The target is a bacterial protein annotated as a putative succinyl-CoA:3-ketoacid coenzyme A transferase subunit B, and the sequence shown may be a single domain of it. The site combines largely hydrophobic strands with neighboring loops and the end of the chain.

Target sequence: MIRAKKVNLTILGAMEVSENGDIANWKIPGKMVKGMGGAMDLVASADNIIVAMQHVNKAGESKLLPACTLPLTGVRCVKKIVTELAVLDVLPEGGFKLLERVPGVSVEEIKAATAGKLIIEGEIPEMVF

Starting minibinder, 83 residues: GPGRERYLRHIYRHDLGNKIVDVVLDEAKEKTPESIRAYRTQIALRILALFVVINDFRKANGLPLLTMDDVVELAKKGEEIEQ

Here is the predicted structure of the unmutated complex.
Amino acid sequence: MIRAKKVNLTILGAMEVSENGDIANWKIPGKMVKGMGGAMDLVASADNIIVAMQHVNKAGESKLLPACTLPLTGVRCVKKIVTELAVLDVLPEGGFKLLERVPGVSVEEIKAATAGKLIIEGEIPEMVF
Amino acid sequence: GPGRERYLRHIYRHDLGNKIVDVVLDEAKEKTPESIRAYRTQIALRILALFVVINDFRKANGLPLLTMDDVVELAKKGEEIEQ
């Protein structure tokens, strides 16, 4: 877990995240979040763990899984995931709820890239940068 | 798809991302093309996560949303202040 000095925002990297919010993240951390302390105090929450990770590995295999295959570093703690394809929530009842897609990425691509339970409700907007 | 790589490259073009990559690679003891690309991807994803979180907060409070350029500039100023 990496935390900026003045901010309660926790942004972790991960090798794997499960649809129940387990995380395996042995080779992590973002020192960059530390440098954004002032602005981040307004957006941080005490229980808000956000994972920034690649959606697929080099072989094209999903890192968003039904269950982690690597030893866990956290259990049922991940709430939101941001990948190069999508923004997703991990629901309390389990499953990855798709919230937004990176522009140019189709829902079909995200479905093909996600091995865990993917929940799609309604039309999924593209992010606007 | 090509769209995802295009947006990661967009983030890479900002001075903050490149500056941070150079500093951390000096600390990481390895400067191979693979380690540089992996680190830049990690930085880009963290900036993207920050963009999402900040704008979720601003939307919830009726504030104007920031662009990606705005978020990068805030991160750059924060790093300068902490020096």
């Amino acid at each position: 877990m990496i935390r900026a000095k003045k901010v309660n925002l926790t942004i972790l990297g991960a090798m794997e995240v499960s649809e129940n919010g387990d995380i395996a993240n042995w080779k992590i951390p973002g020192k960059m979040v530390k440098g954004m302390g002032g602005a981040m105090d307004l957006v941080a929450s005490a229980d808000n763990i956000i994972v920034a990770m690649q959606h697929v590995n080099k072989a094209g295999e999903s890192k968003l899984l039904p269950a982690c295959t690597l030893p866990l570093t956290g259990v049922r703690c991940v709430k939101k995931i941001v990948t190069e394809l999508a923004v997703l929530d991990v629901l309390p009842e389990g499953g990855f709820k798709l919230l937004e897609r990176v522009p140019g990425v189709s829902v079909e691509e995200i479905k093909a890239a996600t091995a865990g339970k993917l929940i799609i409700e309604g039309e999924i907007p593209e992010m606007v940068f | 798809g090509p769209g995802r790589e295009r947006y990661l490259r967009h983030i890479y073009r900002h001075d903050l991302g490149n500056k941070i990559v150079d500093v951390v690679l000096d600390e990481a003891k390895e400067k191979t093309p693979e380690s540089i690309r992996a680190y830049r991807t990690q930085i880009a994803l963290r900036i993207l996560a920050l963009f999402v979180v900040i704008n979720d907060f601003r939307k919830a409070n009726g504030l104007p949303l920031l662009t990606m350029d705005d978020v990068v500039e805030l991160a750059k100023k924060g790093e300068e202040i902490e020096q």

At the start, the binder's first helix lays Leu45, Leu48, Ala49, Val52 and Val53 across a target surface that includes Ile11, Met53 and Val82, while binder Asp56 forms a salt bridge with target Lys80. Each trial mutates the parent sequence, meaning the best binder so far, and is compared with it. All structures and effects on binding are computed estimates that have not been tested by experiment.

## Trial 1: R46S, F51E, F57Y

In the binder's first helix, Arg46 touches target Gly30 and Met32, Phe51 touches target Met127 and Phe129, and Phe57 touches target Leu42. With all three mutated, predicted affinity is about the same, and the parent sequence stays.

The pose shifts, all three positions lose packing, and binder Met68 loses its backbone hydrogen bond to target Phe129. New contacts from binder Gln42 and Leu45 to target Ala52 may compensate.

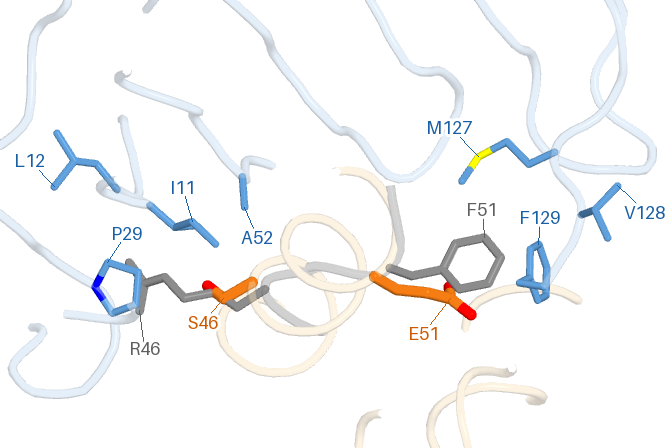
R46S and F51E near target Ile11, Ala52, Met127 and Phe129, with old side chains gray, new ones orange and target residues blue. Dashes in these pictures mark polar contacts in a single prediction; only those that persist from model to model count as bonds in the text.

## Trial 2: Y7W, V52I

Tyr7, in the binder's first strand, rests on target Val102, and helical Val52 sits against target Val82 and Val87. The variant is predicted to bind worse and is dropped.

It yields no reliable pose. Both side chains grow, so crowding is plausible, but neither mutation can be singled out.

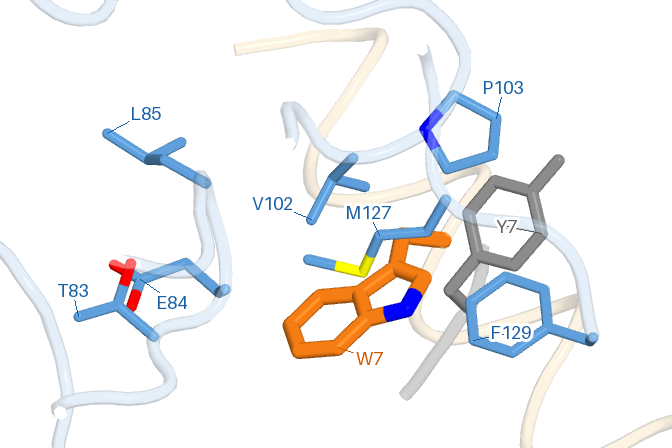
Y7W with target Glu84, Val102 and Pro103.

## Trial 3: R4V, I47V

Binder Arg4, in the first strand, lies against target Glu84, while helical Ile47 makes no lasting contact. Predicted affinity hardly moves, so neither mutation is kept.

Val4 still touches target Glu84, and Val47 remains unengaged. The arginine's charge apparently adds little here.

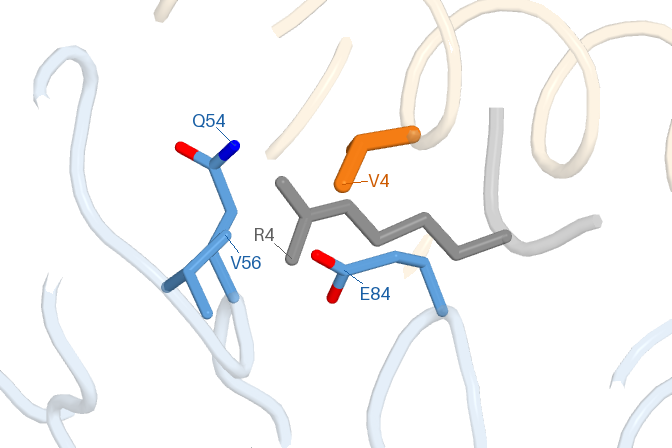
R4V near target Gln54, Val56 and Glu84, with the old binder overlaid on the new pose.

## Trial 4: R6F, A49G, F51W

Arg6, in the binder's first strand, grazes target Gly104. In the helix, Ala49 meets target Ile11 and Val82, and Phe51 meets target Met127 and Phe129. Predicted affinity is lower, and the parent sequence stands.

No dependable pose emerges. Glycine removes a packing methyl group and tends to destabilize helices, and tryptophan may be too bulky, though the trial cannot separate these possibilities.

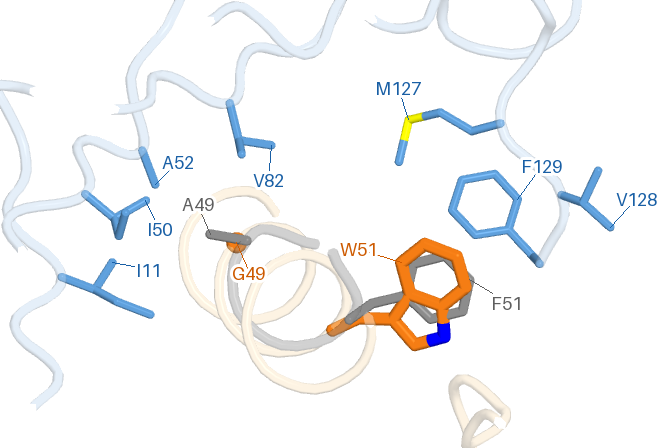
F51W and A49G with target Ile11, Val82, Met127 and Phe129.

## Trial 5: K19L, I20T

Lys19 and Ile20 sit in the binder's second strand, neither in steady contact with the target. This variant is predicted to bind far better and becomes the parent sequence.

The binder adopts a different pose. Leu19 packs against target Val7 and Leu9, and Thr20 forms backbone hydrogen bonds with both, pairing a binder strand with a target strand. Leucine probably suits these nonpolar neighbors better than charged lysine, although the two mutations are tested only as a pair here.

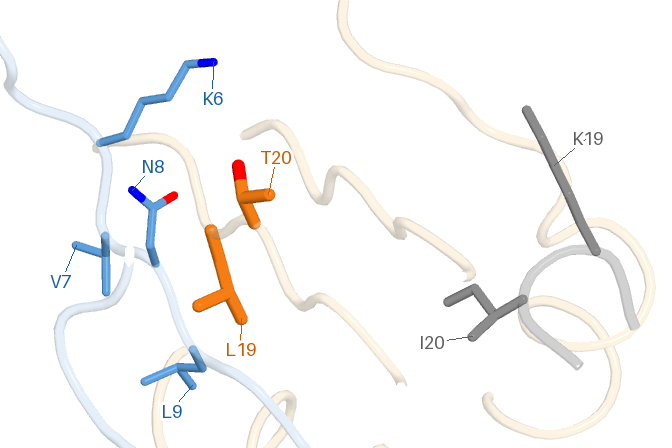
I20T and K19L beside target Lys6 through Leu9, with the old binder overlaid on the new pose.

## Trial 6: T20I, T67S

Binder Thr20 pairs with target Val7 and Leu9, and loop residue Thr67 brushes target Phe129. Predicted affinity is far lower, and both mutations are discarded.

The pose changes and Ile20 loses the pairing, while Ser67 keeps its light contact. This suggests that threonine helps hold the strand in place in this parent sequence, even though the bonds come from its backbone.

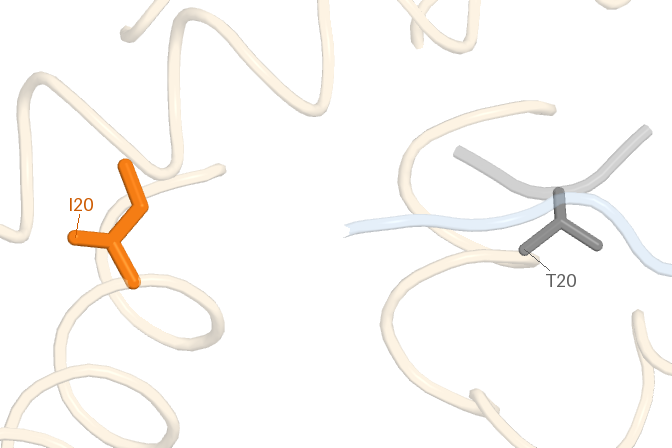
T20I with the old binder overlaid on the new pose and no target residue near enough to draw.

## Trial 7: L16K, N18D, A28P

Binder loop residues Leu16 and Ala28 have no stable target contacts, while Asn18, in the second strand, bonds to the backbone of target Val7. Predicted affinity is higher, and all three mutations enter the parent sequence.

Asp18 now makes backbone hydrogen bonds with target Lys5 as well as Val7. Lys16 grazes target Lys5, and Pro28 stays unengaged. The longer pairing is a likely contributor, and a negative charge may suit this lysine-rich stretch of the target.

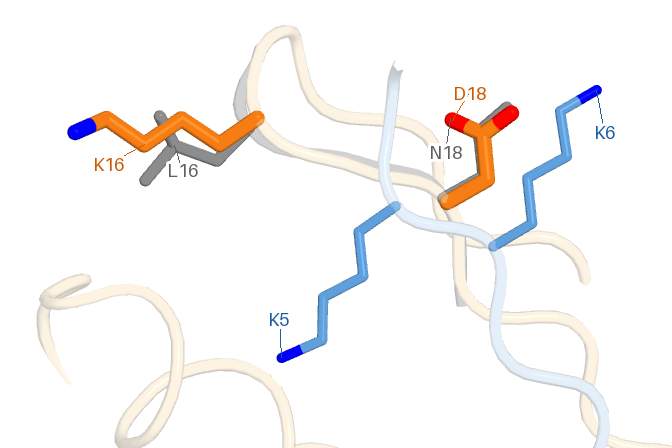
N18D and L16K beside target Lys5 and Lys6.

## Trial 8: E5R, T20I

Glu5, in the binder's first strand, lightly touches target Lys27 and Ile28, and Thr20 pairs with target Val7 and Leu9. The variant is predicted to bind about equally well and is not adopted.

Arg5 bonds to the backbone of target Gly35. This time Ile20 keeps the pairing and also touches target Asn8. Perhaps the mutations of trial 7 secure the strand enough to make threonine dispensable: a mutation's effect can depend on its background.

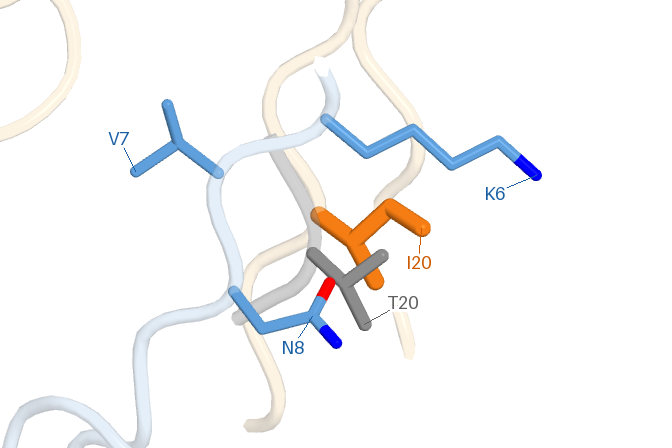
T20I beside target Lys6, Val7 and Asn8.

## Trial 9: D26T, F51D

Asp26, in the binder's second strand, has no regular partner, whereas helical Phe51 rests on target Met127 and Phe129. The pair lowers predicted affinity and is rejected.

Neither new residue holds a target contact, and binder Met68 loses its backbone bond to target Phe129. Lost hydrophobic packing is the likely cause. Glutamate at position 51 is tolerated in trial 1, but there it still reaches target Phe129, in a shifted pose with added contacts.

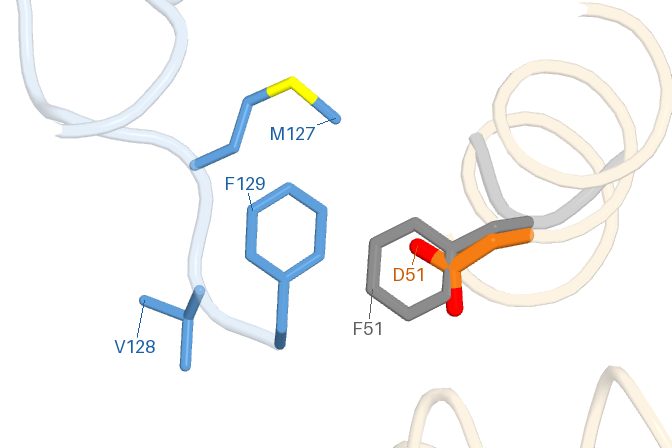
F51D beside target Met127, Val128 and Phe129.

## Trial 10: D18W, V23W, N61L

Along the binder's second strand, Asp18 pairs with target Lys5 and Val7, and Val23 touches target Ile11. Helical Asn61 skims target Lys5. The variant is predicted to bind far worse and is set aside.

The pairing survives and some contacts are added, including Trp18 with target Lys6. The binder's helix, however, loses three: Arg46 to target Ala52, Leu50 to target Ile11, and Phe51 to target Met127. Trp23, still on target Ile11, may be crowding the helix.

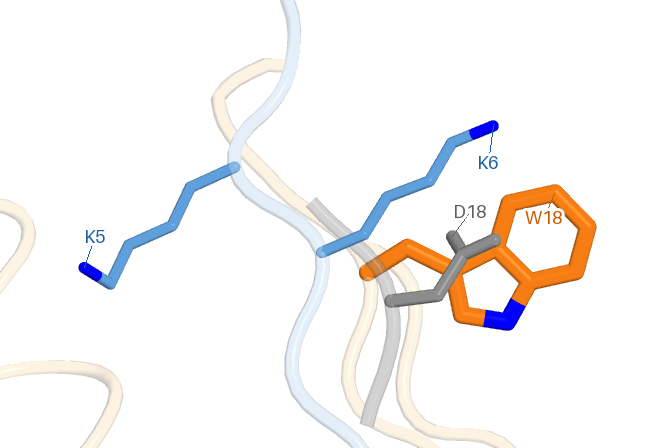
D18W beside target Lys5 and Lys6.

## Trial 11: R9L, G17M

Binder Arg9, in the first strand, makes no persistent contact, and Gly17, in the second, just reaches target Ala4 and Lys5. Predicted affinity is lower, so the parent sequence is retained.

Met17 packs against target Lys5 and binder Lys16 and Asp22 gain contacts, while binder Phe57 leaves target Val7. These changes do not clearly explain the result.

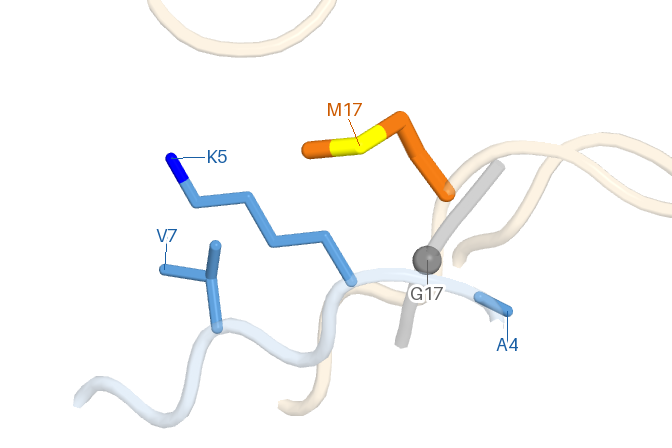
G17M near target Ala4, Lys5 and Val7.

## Trial 12: T20I, R46I

Binder Thr20 pairs with target Val7 and Leu9. Helical Arg46 now lies against target Leu12 and bonds to the backbone of target Ala52. Predicted affinity is essentially unchanged, and neither mutation carries forward.

Ile20 again preserves the pairing. Ile46 only grazes the target, but binder Leu45 gains contact with target Ala52, possibly offsetting the lost hydrogen bond.

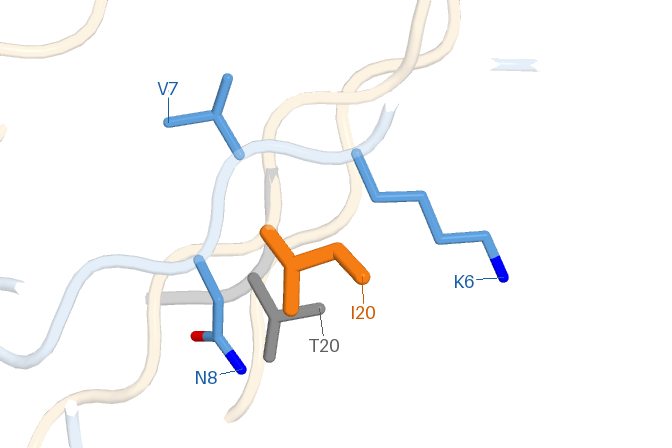
T20I alongside target Lys6, Val7 and Asn8.

## Trial 13: E5D, R46A

Binder Glu5 brushes target Lys27 and Ile28, while Arg46 engages target Leu12 and Ala52. Shortening both leaves predicted affinity similar, and the parent sequence stays.

Asp5 forms a salt bridge with target Lys27, and binder Val24 and Leu45 gain packing. Ala46 makes little contact, so the arginine's contribution seems either small or readily replaced.

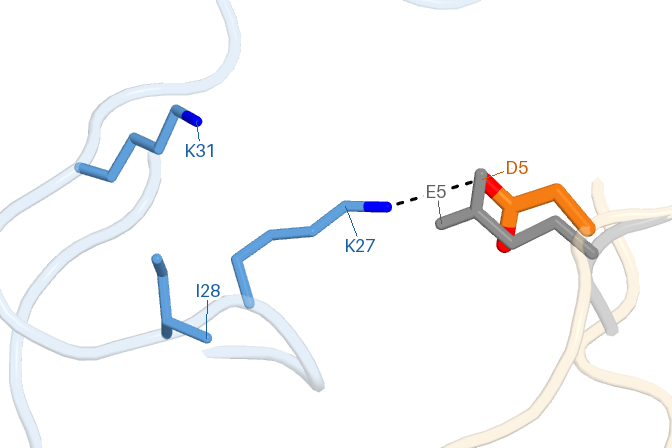
E5D near target Lys27, Ile28 and Lys31.

## Trial 14: E5Y, L45T, F57W

Binder Glu5 skims target Lys27 and Ile28. In the helix, Leu45 contacts target Met53, Gln54, Thr83 and Glu84, and Phe57 contacts target Val7. The variant is predicted to bind much like the parent sequence, which is kept.

Tyr5 packs along target Lys27 to Pro29, and Thr45 hydrogen-bonds to target Gln54 while touching target Ala52 and Met53. Trp57 has no steady partner. Gains and losses may cancel, with the partly polar surroundings of position 45 accommodating threonine.

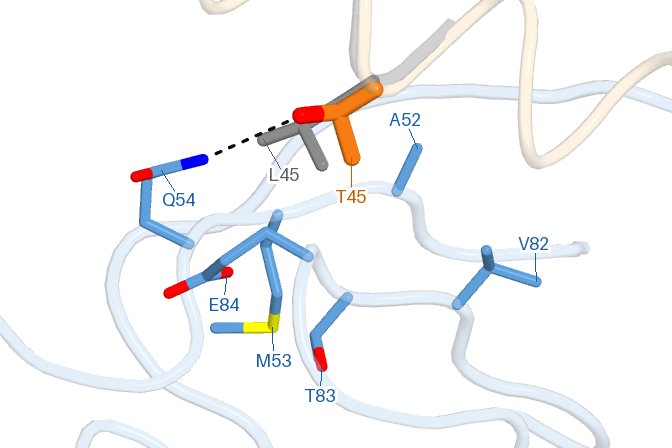
L45T among target Ala52, Met53, Gln54, Thr83 and Glu84.

## Trial 15: V21W, D22W, D56W

In the binder's second strand, Val21 touches target Ile11 and Asp22 pairs with target Leu9 and Ile11. Helical Asp56 forms the salt bridge with target Lys80. With three tryptophans, predicted affinity is far lower, and the variant is dropped.

Trp22 keeps the pairing and reaches target Met36 and Leu42, while Trp21 moves to target Leu9. The salt bridge disappears, as does the bond from binder Arg46 to target Ala52. Lost charge pairing and excess bulk could both contribute.

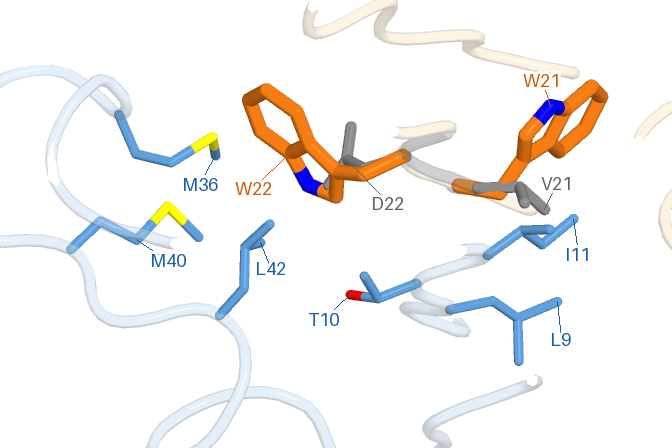
D22W and V21W near target Leu9, Ile11, Met36 and Leu42.

## Trial 16: K16Q, V23W

Binder loop residue Lys16 grazes target Lys5, and strand residue Val23 rests on target Ile11. This variant is predicted to bind worse and is not kept.

Gln16 remains peripheral. Trp23 still touches target Ile11, but binder Leu50 loses that partner and binder Arg46 loses its bond to target Ala52. The same losses occur in trial 10, supporting the inference that tryptophan here disturbs the helix.

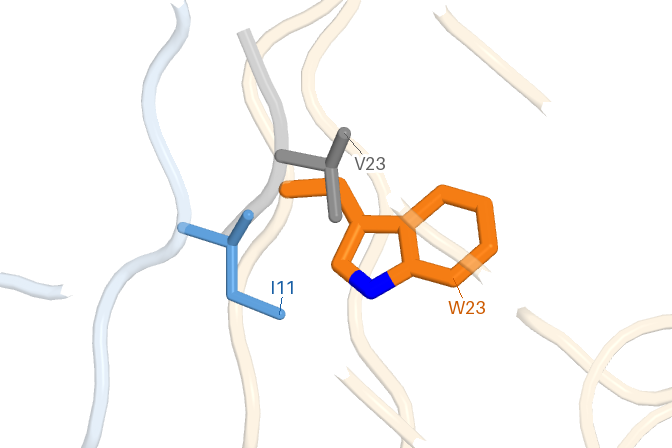
V23W against target Ile11.

## Trial 17: D18R, T20I, D26I

In the binder's second strand, Asp18 and Thr20 pair with target Lys5, Val7 and Leu9, while Asp26 is unengaged. Predicted affinity stays level, and the parent sequence is unchanged.

The backbone bonds persist, although Arg18 brings a positive charge close to target Lys6. Pairing therefore seems to matter more than negative charge at position 18.

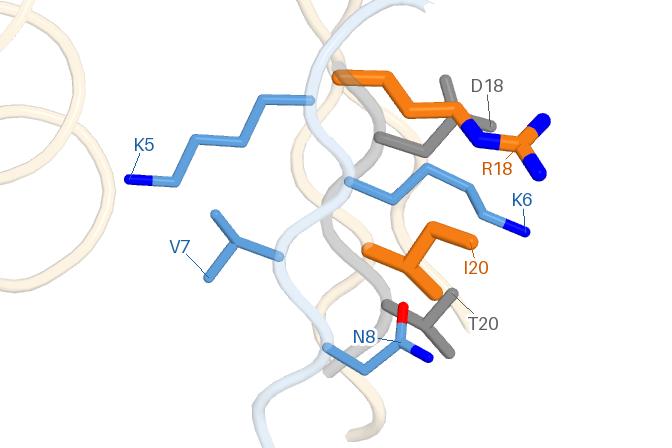
D18R and T20I beside target Lys5 through Asn8.

## What the predictions favor

The best design is the parent sequence from trial 7, carrying L16K, N18D, K19L, I20T and A28P. It is predicted to bind far better than the start, with a confidently modeled interface.

Final sequence: GPGRERYLRHIYRHDKGDLTVDVVLDEPKEKTPESIRAYRTQIALRILALFVVINDFRKANGLPLLTMDDVVELAKKGEEIEQ

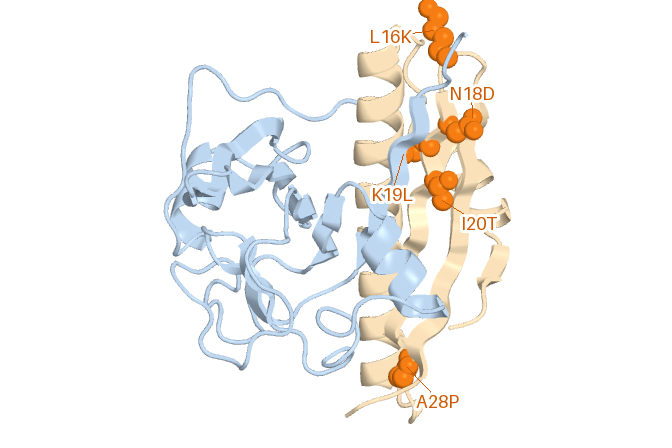
The final complex, with the target pale blue, the binder pale orange and side chains that differ from the start as orange spheres.

The predictions favor a binder that engages this target with both a strand and a helix. Binder positions 18, 20, 22 and 24 pair through their backbones with target Lys5, Val7, Leu9 and Ile11. Once that pairing is established, position 18 accepts aspartate or arginine and position 20 accepts threonine or isoleucine, with threonine the safer choice across backgrounds. Between them, moderately sized hydrophobic residues (Leu19, Val21 and Val23) cover the target's nonpolar side chains.

On the binder's helix, the favored design keeps a hydrophobic face of Leu48, Ala49, Leu50, Val52 and Val53, with Phe51 against target Met127 and Phe129 and acidic Asp56 opposite target Lys80. Binder positions 45, 46 and 57 appear more permissive. The changes to avoid, each seen only alongside other mutations, are tryptophan at position 23 above all, added bulk at 7, 17, 21, 22 or 52, glycine at 49, aspartate or tryptophan at 51, and loss of the salt bridge at 56.